# Reading a Minibinder Interface on a Cupin Domain

A tryptophan, the only one in the target, sits in a loop at the site we are studying, among small hydrophobic and charged side chains. The target is a cupin domain from Pseudonocardia, and the binder is a helical protein of 93 residues. Every structure and effect here comes from computation, and none is measured in an experiment.

Target sequence: MSDDVRIDGFVRHRGGPDGSGLLLSSANVPEIQNCLGVATVPEGVVAERETVHVTGEVMYVAAGSGELRKRGESLPFRQGDAIFIPAGEWHSLANTGTGDLVSVFSFPHPARPVSESRPAG

Starting binder: NLRDEHDRVFSVMRLIIKNAPPRVRRRVRRQRRRLRRKLRPLMRKVAAGTITEAEDQRGIRLARRVMRKLRKPAEEANEAYIKANKGGEFPPF

Folding the sequences together gives this model.
Amino acid sequence: MSDDVRIDGFVRHRGGPDGSGLLLSSANVPEIQNCLGVATVPEGVVAERETVHVTGEVMYVAAGSGELRKRGESLPFRQGDAIFIPAGEWHSLANTGTGDLVSVFSFPHPARPVSESRPAG
Amino acid sequence: NLRDEHDRVFSVMRLIIKNAPPRVRRRVRRQRRRLRRKLRPLMRKVAAGTITEAEDQRGIRLARRVMRKLRKPAEEANEAYIKANKGGEFPPF
């Protein structure tokens, strides 16, 4: 099994350098009830697409700074911020800082929930 | 405000209808029809700029009540979606 280490029920998944994606989910922890992932947005990247989820999302900004955007509004954030994104809320991330914007996200399900994307604005 | 709550609850219902088993989809479609009918006069006032605070709050409570009823249907949609191995794709950021 690729990057998973298992000790007495603990599972550690070590992501690669480009770590974006689910890190813990039912794919590697069958009994899991919630999933955890990382999203990395390179400097200067403006999201071209918005996303919506059928359930709420929680996020923590591990590095960098940026904006959570919905049509007509934005919410700036920085390293150390925790963010709640409501179910049904179309949103996108923009990296408005220097260096990578790295966020950790979680859903209250074993894998990514029903979601859609569409062109941003 | 009511515009935001309306848009959120209808987005959730759309996602469930697209991904849930037939029995759940039919139930949510009925809820969507009923909620759309109840909110229509209020949404007309939103568009006209004539909605009162009391009317706005009444619409919000109605939308939130339906949103709470959608928790189980959303779980059922997620179960079907994940079982079909669709939970691994990432939207771009």

At the outset, the binder's first helix runs across target V52 to V54, P86 to E89 and E116. Its third helix meets the target loop from H109 to V114, and its tail reaches target A39 and F105. Each step makes one or more swaps in the template, the best design so far, and is compared with it.

## 1. R14K

Binder R14, in the first helix, forms a salt bridge with target E116. Can lysine stand in for it?

By the model, the binder is about as likely to bind as before, and the template stays. K14 only grazes E116, while binder L15 picks up target S115. The lost bridge may be dispensable because binder K18 also pairs with E116.

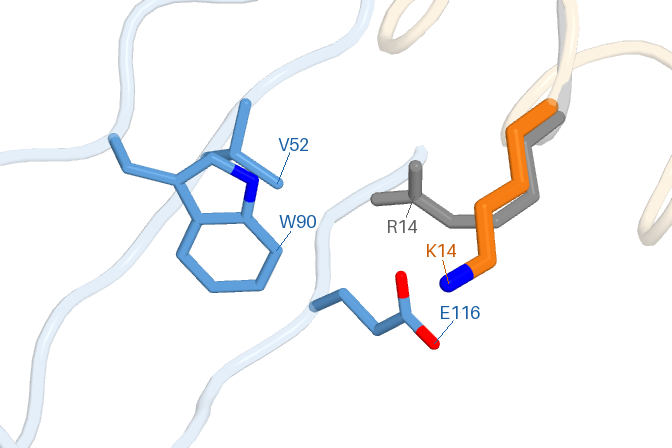
R14K beside target V52, W90 and E116, with the old side chain gray, the new one orange and target residues blue. Here and below, any dashes link polar atoms that lie close in one sampled model; the description keeps to bonds found in a majority of the models.

## 2. A77D

Binder A77, in the third helix, just brushes target V114. What does an aspartate do here?

It brings a predicted loss and is dropped. D77 finds no stable partner and the binder shifts: its Y81 leaves target P113, and its F90 trades target L22 and F105 for S115. A carboxylate is probably hard to accommodate beside a hydrophobic valine.

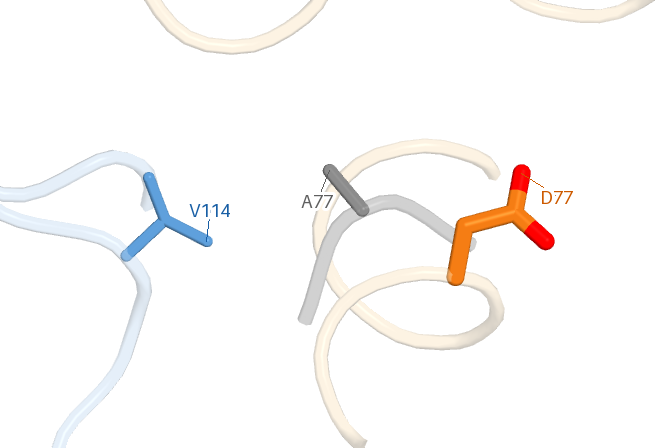
A77D near target V114.

## 3. R14W, L15Y and G87Q

Binder R14 pairs with target E116, and L15 nestles among target V52, H53, V54, V114 and E116. G87, in the binder's tail, skims target R112. How does the interface take larger side chains at all three?

The predicted effect is strongly negative, so the template stands. The model cannot place this binder with confidence, leaving no new contacts to read. Crowding by the aromatic rings is plausible, but no single swap can be blamed.

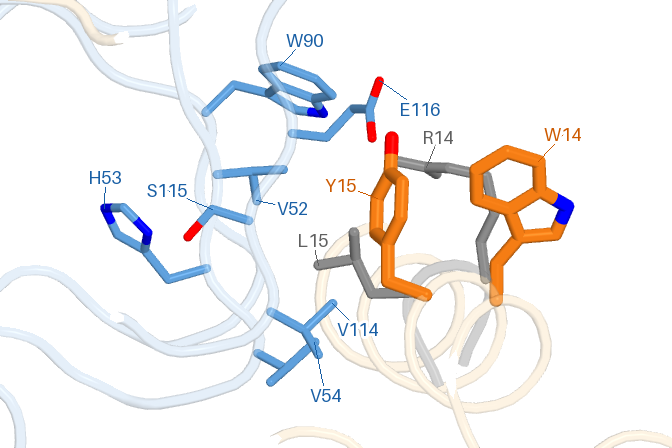
L15Y and R14W with target V52, H53, V54, V114 and E116.

## 4. F93H

The binder's last residue, F93, lies against target A39, V41 and L93. What if its ring becomes polar?

The predicted effect is neutral, and phenylalanine stays. H93 hydrogen-bonds to target E57 and rests against it, L93 and F105. The polar contact may offset the hydrophobic ones given up.

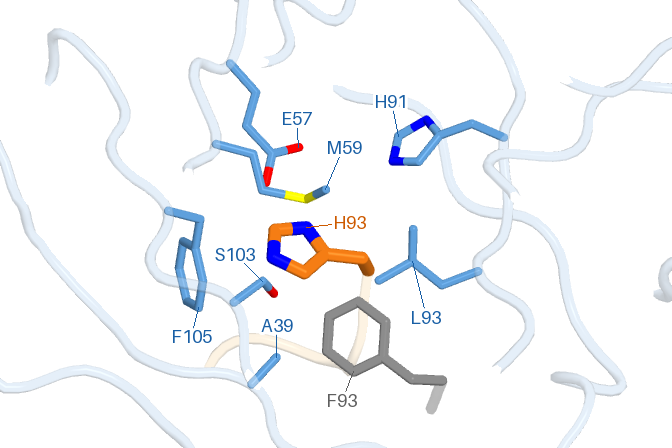
F93H near target A39, E57, L93 and F105, with the old binder laid onto the new pose.

## 5. E89R

Binder E89, in the tail, hydrogen-bonds through its backbone to target R112. Does reversing its charge matter?

The model sees little change, and the template is kept. R89 holds no lasting contact, and binder F90 loses target F105. Neither the charge nor that backbone bond appears essential.

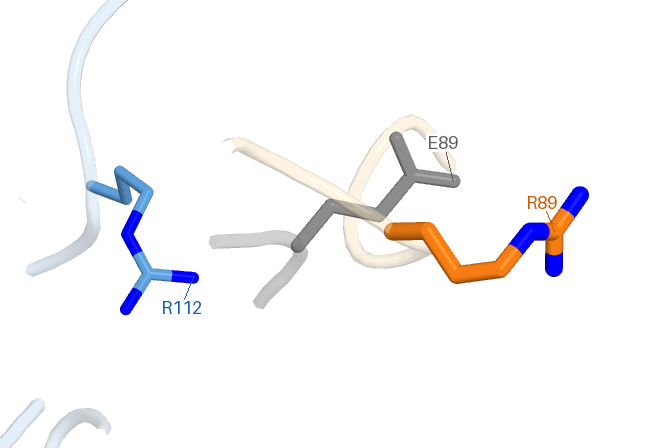
E89R beside target R112.

## 6. V12N, L15A and F93I

Binder V12 touches target A87, L15 sits between target V52, V54 and V114, and F93 meets target A39, V41 and L93. What follows from one polar replacement and two smaller ones?

A large predicted loss follows, and none is kept. N12 touches target A87 and G88, and I93 retains A39 and L93, but A15 reaches only E116. Emptying the space among the valines is a likely cause, though the other swaps may contribute.

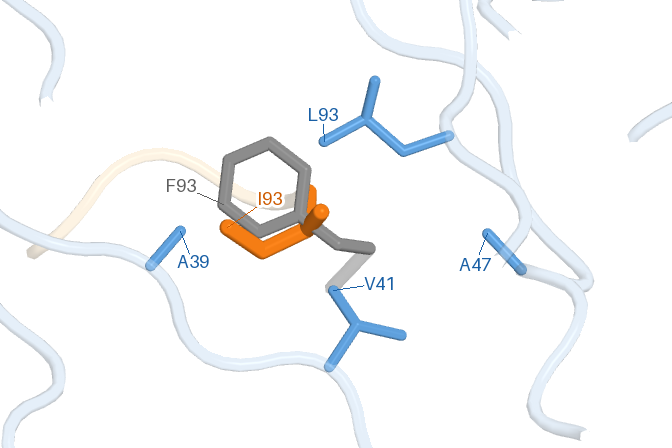
F93I with target A39, V41 and L93.

## 7. S11N

Binder S11, in the first helix, rests against target G88. How does the longer asparagine compare?

It makes the design more likely to bind, by the model, and N11 enters the template. It keeps the contact and adds a hydrogen bond to the backbone of G88. Glycine leaves its backbone accessible, and a somewhat larger side chain may simply fit against it better.

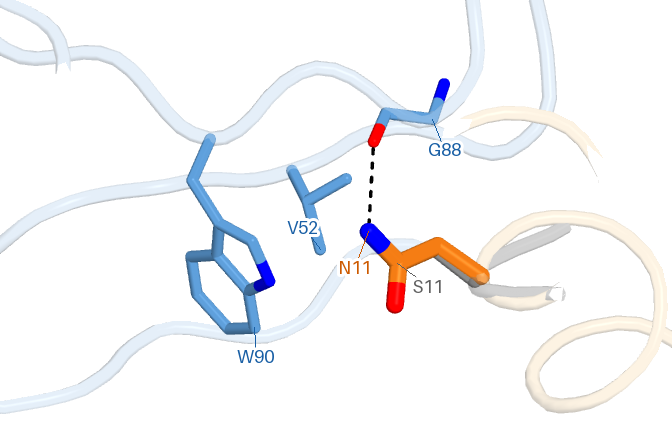
S11N with target V52, G88 and W90.

## 8. N11K, L15Q and I82V

Binder N11 bonds to target G88, L15 lies among the target's valines, and I82, in the third helix, leans on target A111. What happens with lysine, glutamine and valine in their places?

This design is far less likely to bind, by the model, and is set aside. K11 reaches target V52 and W90 and pairs with E116. Q15 bonds to the V54 backbone but loses V52 and H53, while V82 hardly meets A111. Binder D4 and K18 also lose their salt bridges. The new polar contacts apparently cannot repay the combined disruption.

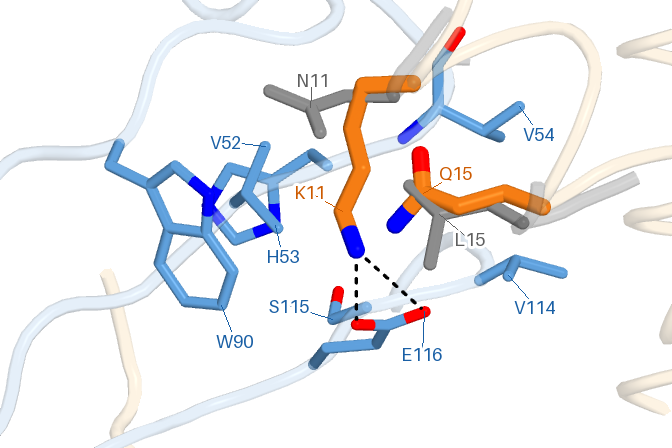
L15Q and N11K with target V52, V54, W90 and E116.

## 9. L15F, K18L and N19H

Along the first helix, L15 covers target V52 to V54, K18 pairs with target E116, and N19 touches target V114. How do phenylalanine, leucine and histidine fare?

Together they give a large predicted loss, leaving the template unchanged. F15 keeps most of leucine's neighbours but not H53, H19 still meets V114, and L18 has no regular partner. Binder I16 also comes off target V54. The ring may fit poorly, the missing salt bridge may matter, or both.

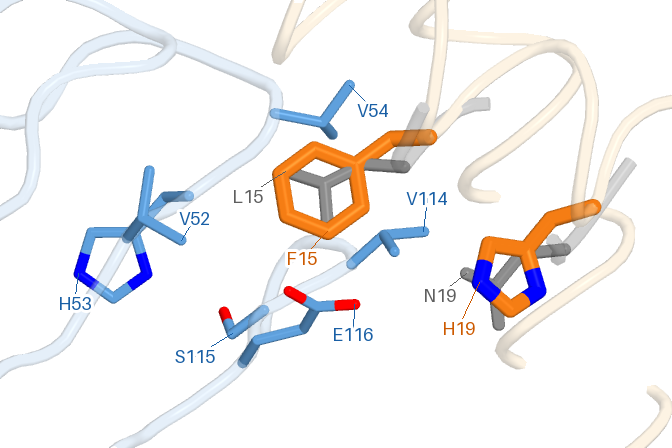
L15F and N19H with target H53, V54, V114 and E116.

## 10. L15V, I16V and F90M

Binder L15 and I16 both touch target V54, and F90 now lies against target R112. All three swaps preserve hydrophobic character, but what about shape?

The predicted effect is sharply negative, and the swaps are discarded. V16 and M90 keep their partners, whereas V15 falls short of target V52 and H53. Shape at position 15 seems important, although it again changes in company.

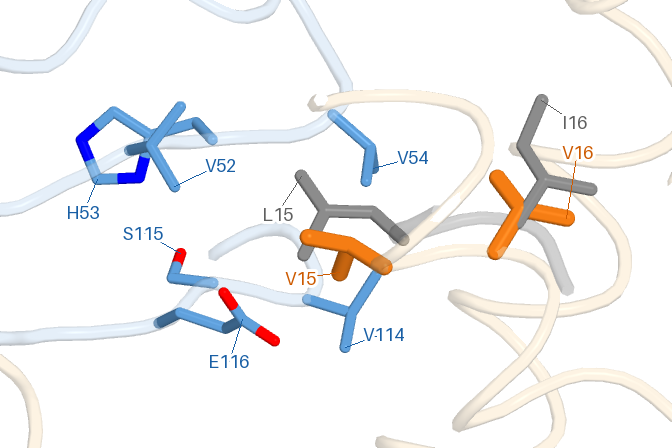
L15V and I16V with target V52, H53, V54 and V114.

## 11. Y81W, P92L and F93P

Binder Y81 rests on target V114, and P92 grazes target A39 and F105. F93 touches target L93 and bonds through its backbone to H53. What comes of enlarging the ring at 81 and reworking the tail's tip?

The result is a predicted gain, and all three join the template. W81 covers target P113 and V114 and bonds to the backbone of R112 and P113. L92 only skims target A47. P93 sits against A39 and F105, its backbone bonding to H53 and H91. Either the indole or the reseated tip could be responsible.

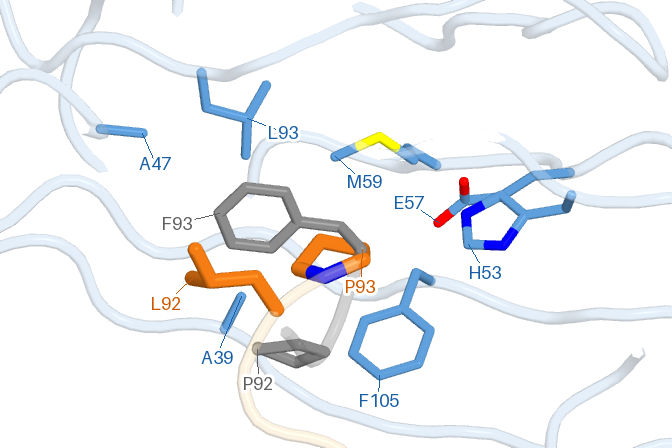
F93P and P92L with target A39, A47, H53 and F105.

## 12. I82D

Binder I82 makes a hydrophobic contact with target A111. How does a charged side chain do there?

The predicted effect is positive, and D82 is carried forward. It hydrogen-bonds to target H109, and binder P91 settles against R112, although W81 loses its bonds to the target backbone. Unlike position 77, this spot offers aspartate a polar partner, which probably explains the difference.

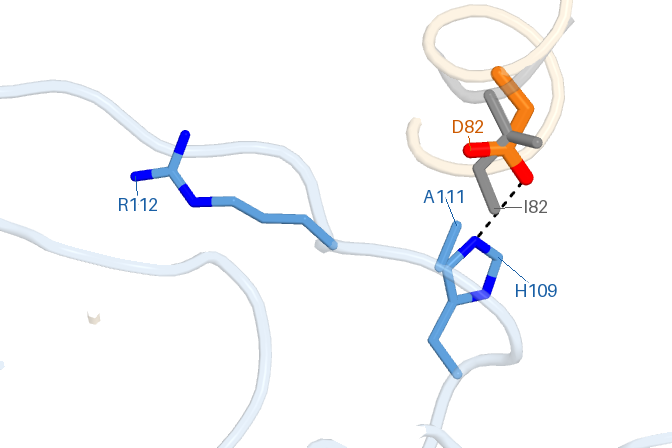
I82D with target H109, A111 and R112.

## 13. P93H

In this template, binder P93 touches target A39, M59 and F105, with backbone bonds to T51, H53 and H91. What would histidine make of that position?

There is no clear predicted gain or loss, so proline remains. H93 again bonds to target E57, and it touches M59, L93 and F105. The tip seems to have several comparable ways of sitting.

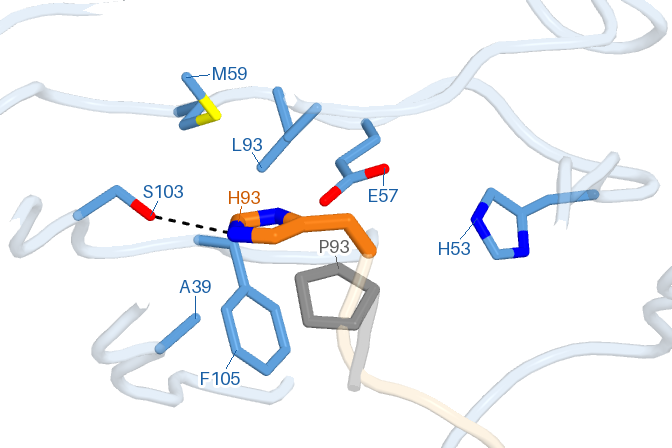
P93H with target E57, M59, L93 and F105.

## 14. P41R, F90P and L92P

Binder P41, in the second helix, has no settled contact with the target. F90 rests on target R112, and L92 brushes it. What do an arginine and two more tail prolines bring?

By the model, binding is about equally likely, and the template holds. R41 also goes without a partner, P90 keeps R112, and the P92 backbone bonds to target T51. An aromatic ring at 90 looks unnecessary in this setting.

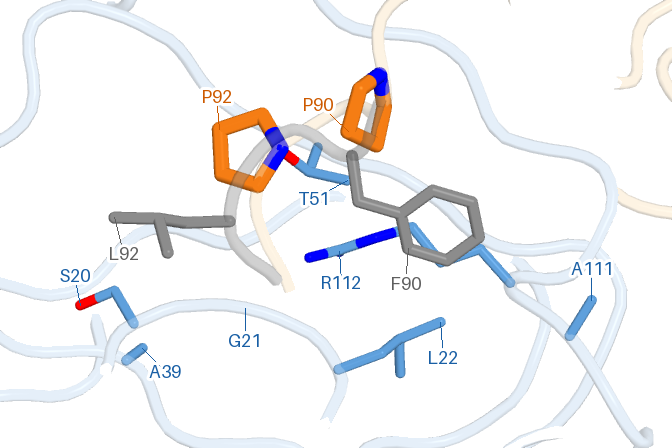
L92P and F90P with target A39, T51 and R112.

## 15. W81Y, P91D and P93M

Binder W81 touches target V114, P91 touches R112, and P93 lies by A39, M59 and F105. What if tyrosine returns and both prolines go?

The predicted effect is roughly nil, and the template is retained. Y81 keeps V114, but neither D91 nor M93 maintains a contact. The contacts do not explain why this costs so little, which cautions against crediting step 11 to any one residue.

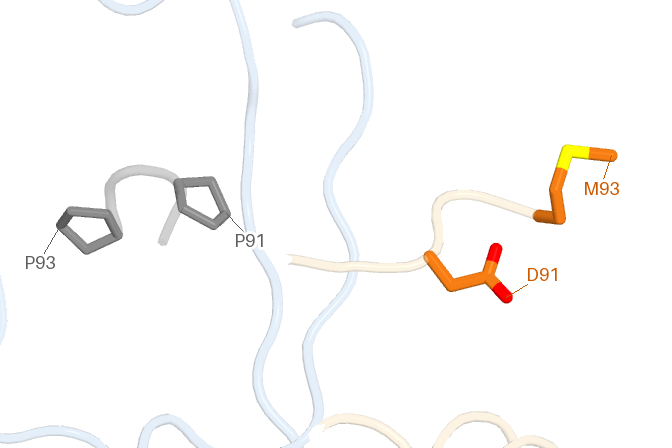
P93M and P91D, with the old binder laid onto the new pose and no target residue close enough to draw.

## 16. N11V

Binder N11 lies against target G88 and bonds to its backbone. Valine cannot make that bond, so how does it compare?

It is about as likely to bind, by the model, and asparagine stays. V11 touches target V52 as well as G88, while binder L15 lets go of V52. Hydrophobic contact can apparently replace the bond, so step 7 may owe as much to filling space as to polarity.

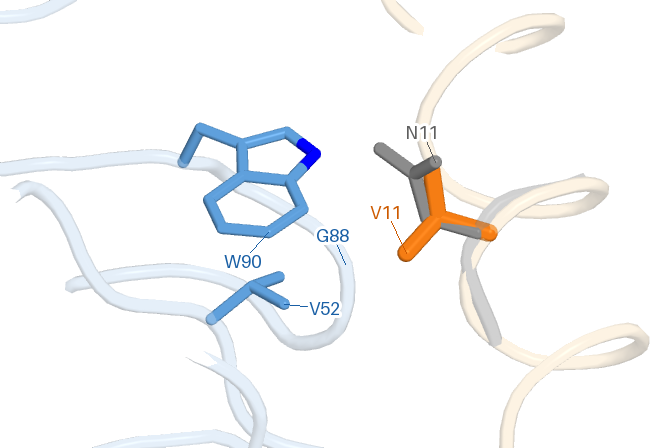
N11V with target V52, G88 and W90.

## What this target wants

The best design is the template from step 12, carrying S11N, Y81W, I82D, P92L and F93P. By the model, it is far more likely to bind than the starting binder, and its interface is predicted with confidence.

Final binder: NLRDEHDRVFNVMRLIIKNAPPRVRRRVRRQRRRLRRKLRPLMRKVAAGTITEAEDQRGIRLARRVMRKLRKPAEEANEAWDKANKGGEFPLP

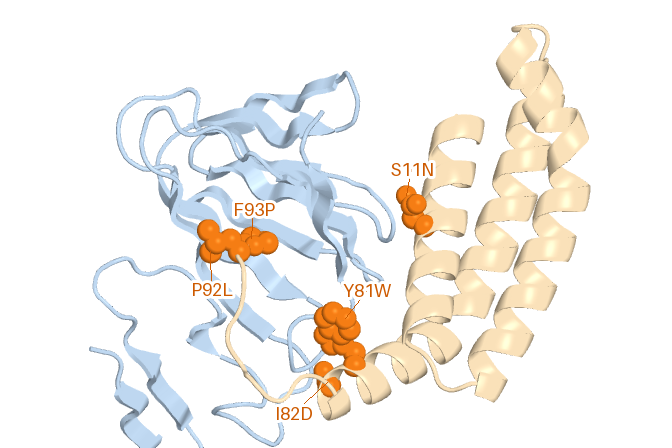
The whole final complex, with the target pale blue, the binder pale orange and side chains that differ from the start as orange spheres.

The predictions favor leucine at binder position 15, among target V52, V54 and V114. Every design that replaces it suffers a large predicted loss, though always alongside other swaps. Around it, the best design keeps hydrophobic V12 and I16, with D4 and R8 paired to target K70 and E89, and R14 and K18 to E116.

The clearest single preferences are a medium-sized side chain at 11, asparagine or valine, against target G88, and aspartate at 82, facing target H109. Binder N78 and an aromatic residue at 81 hold the third helix against target V114. The tail tolerates varied side chains. The predictions argue against aspartate at 77, and against combinations that shrink, enlarge or add polarity to the leucine at 15.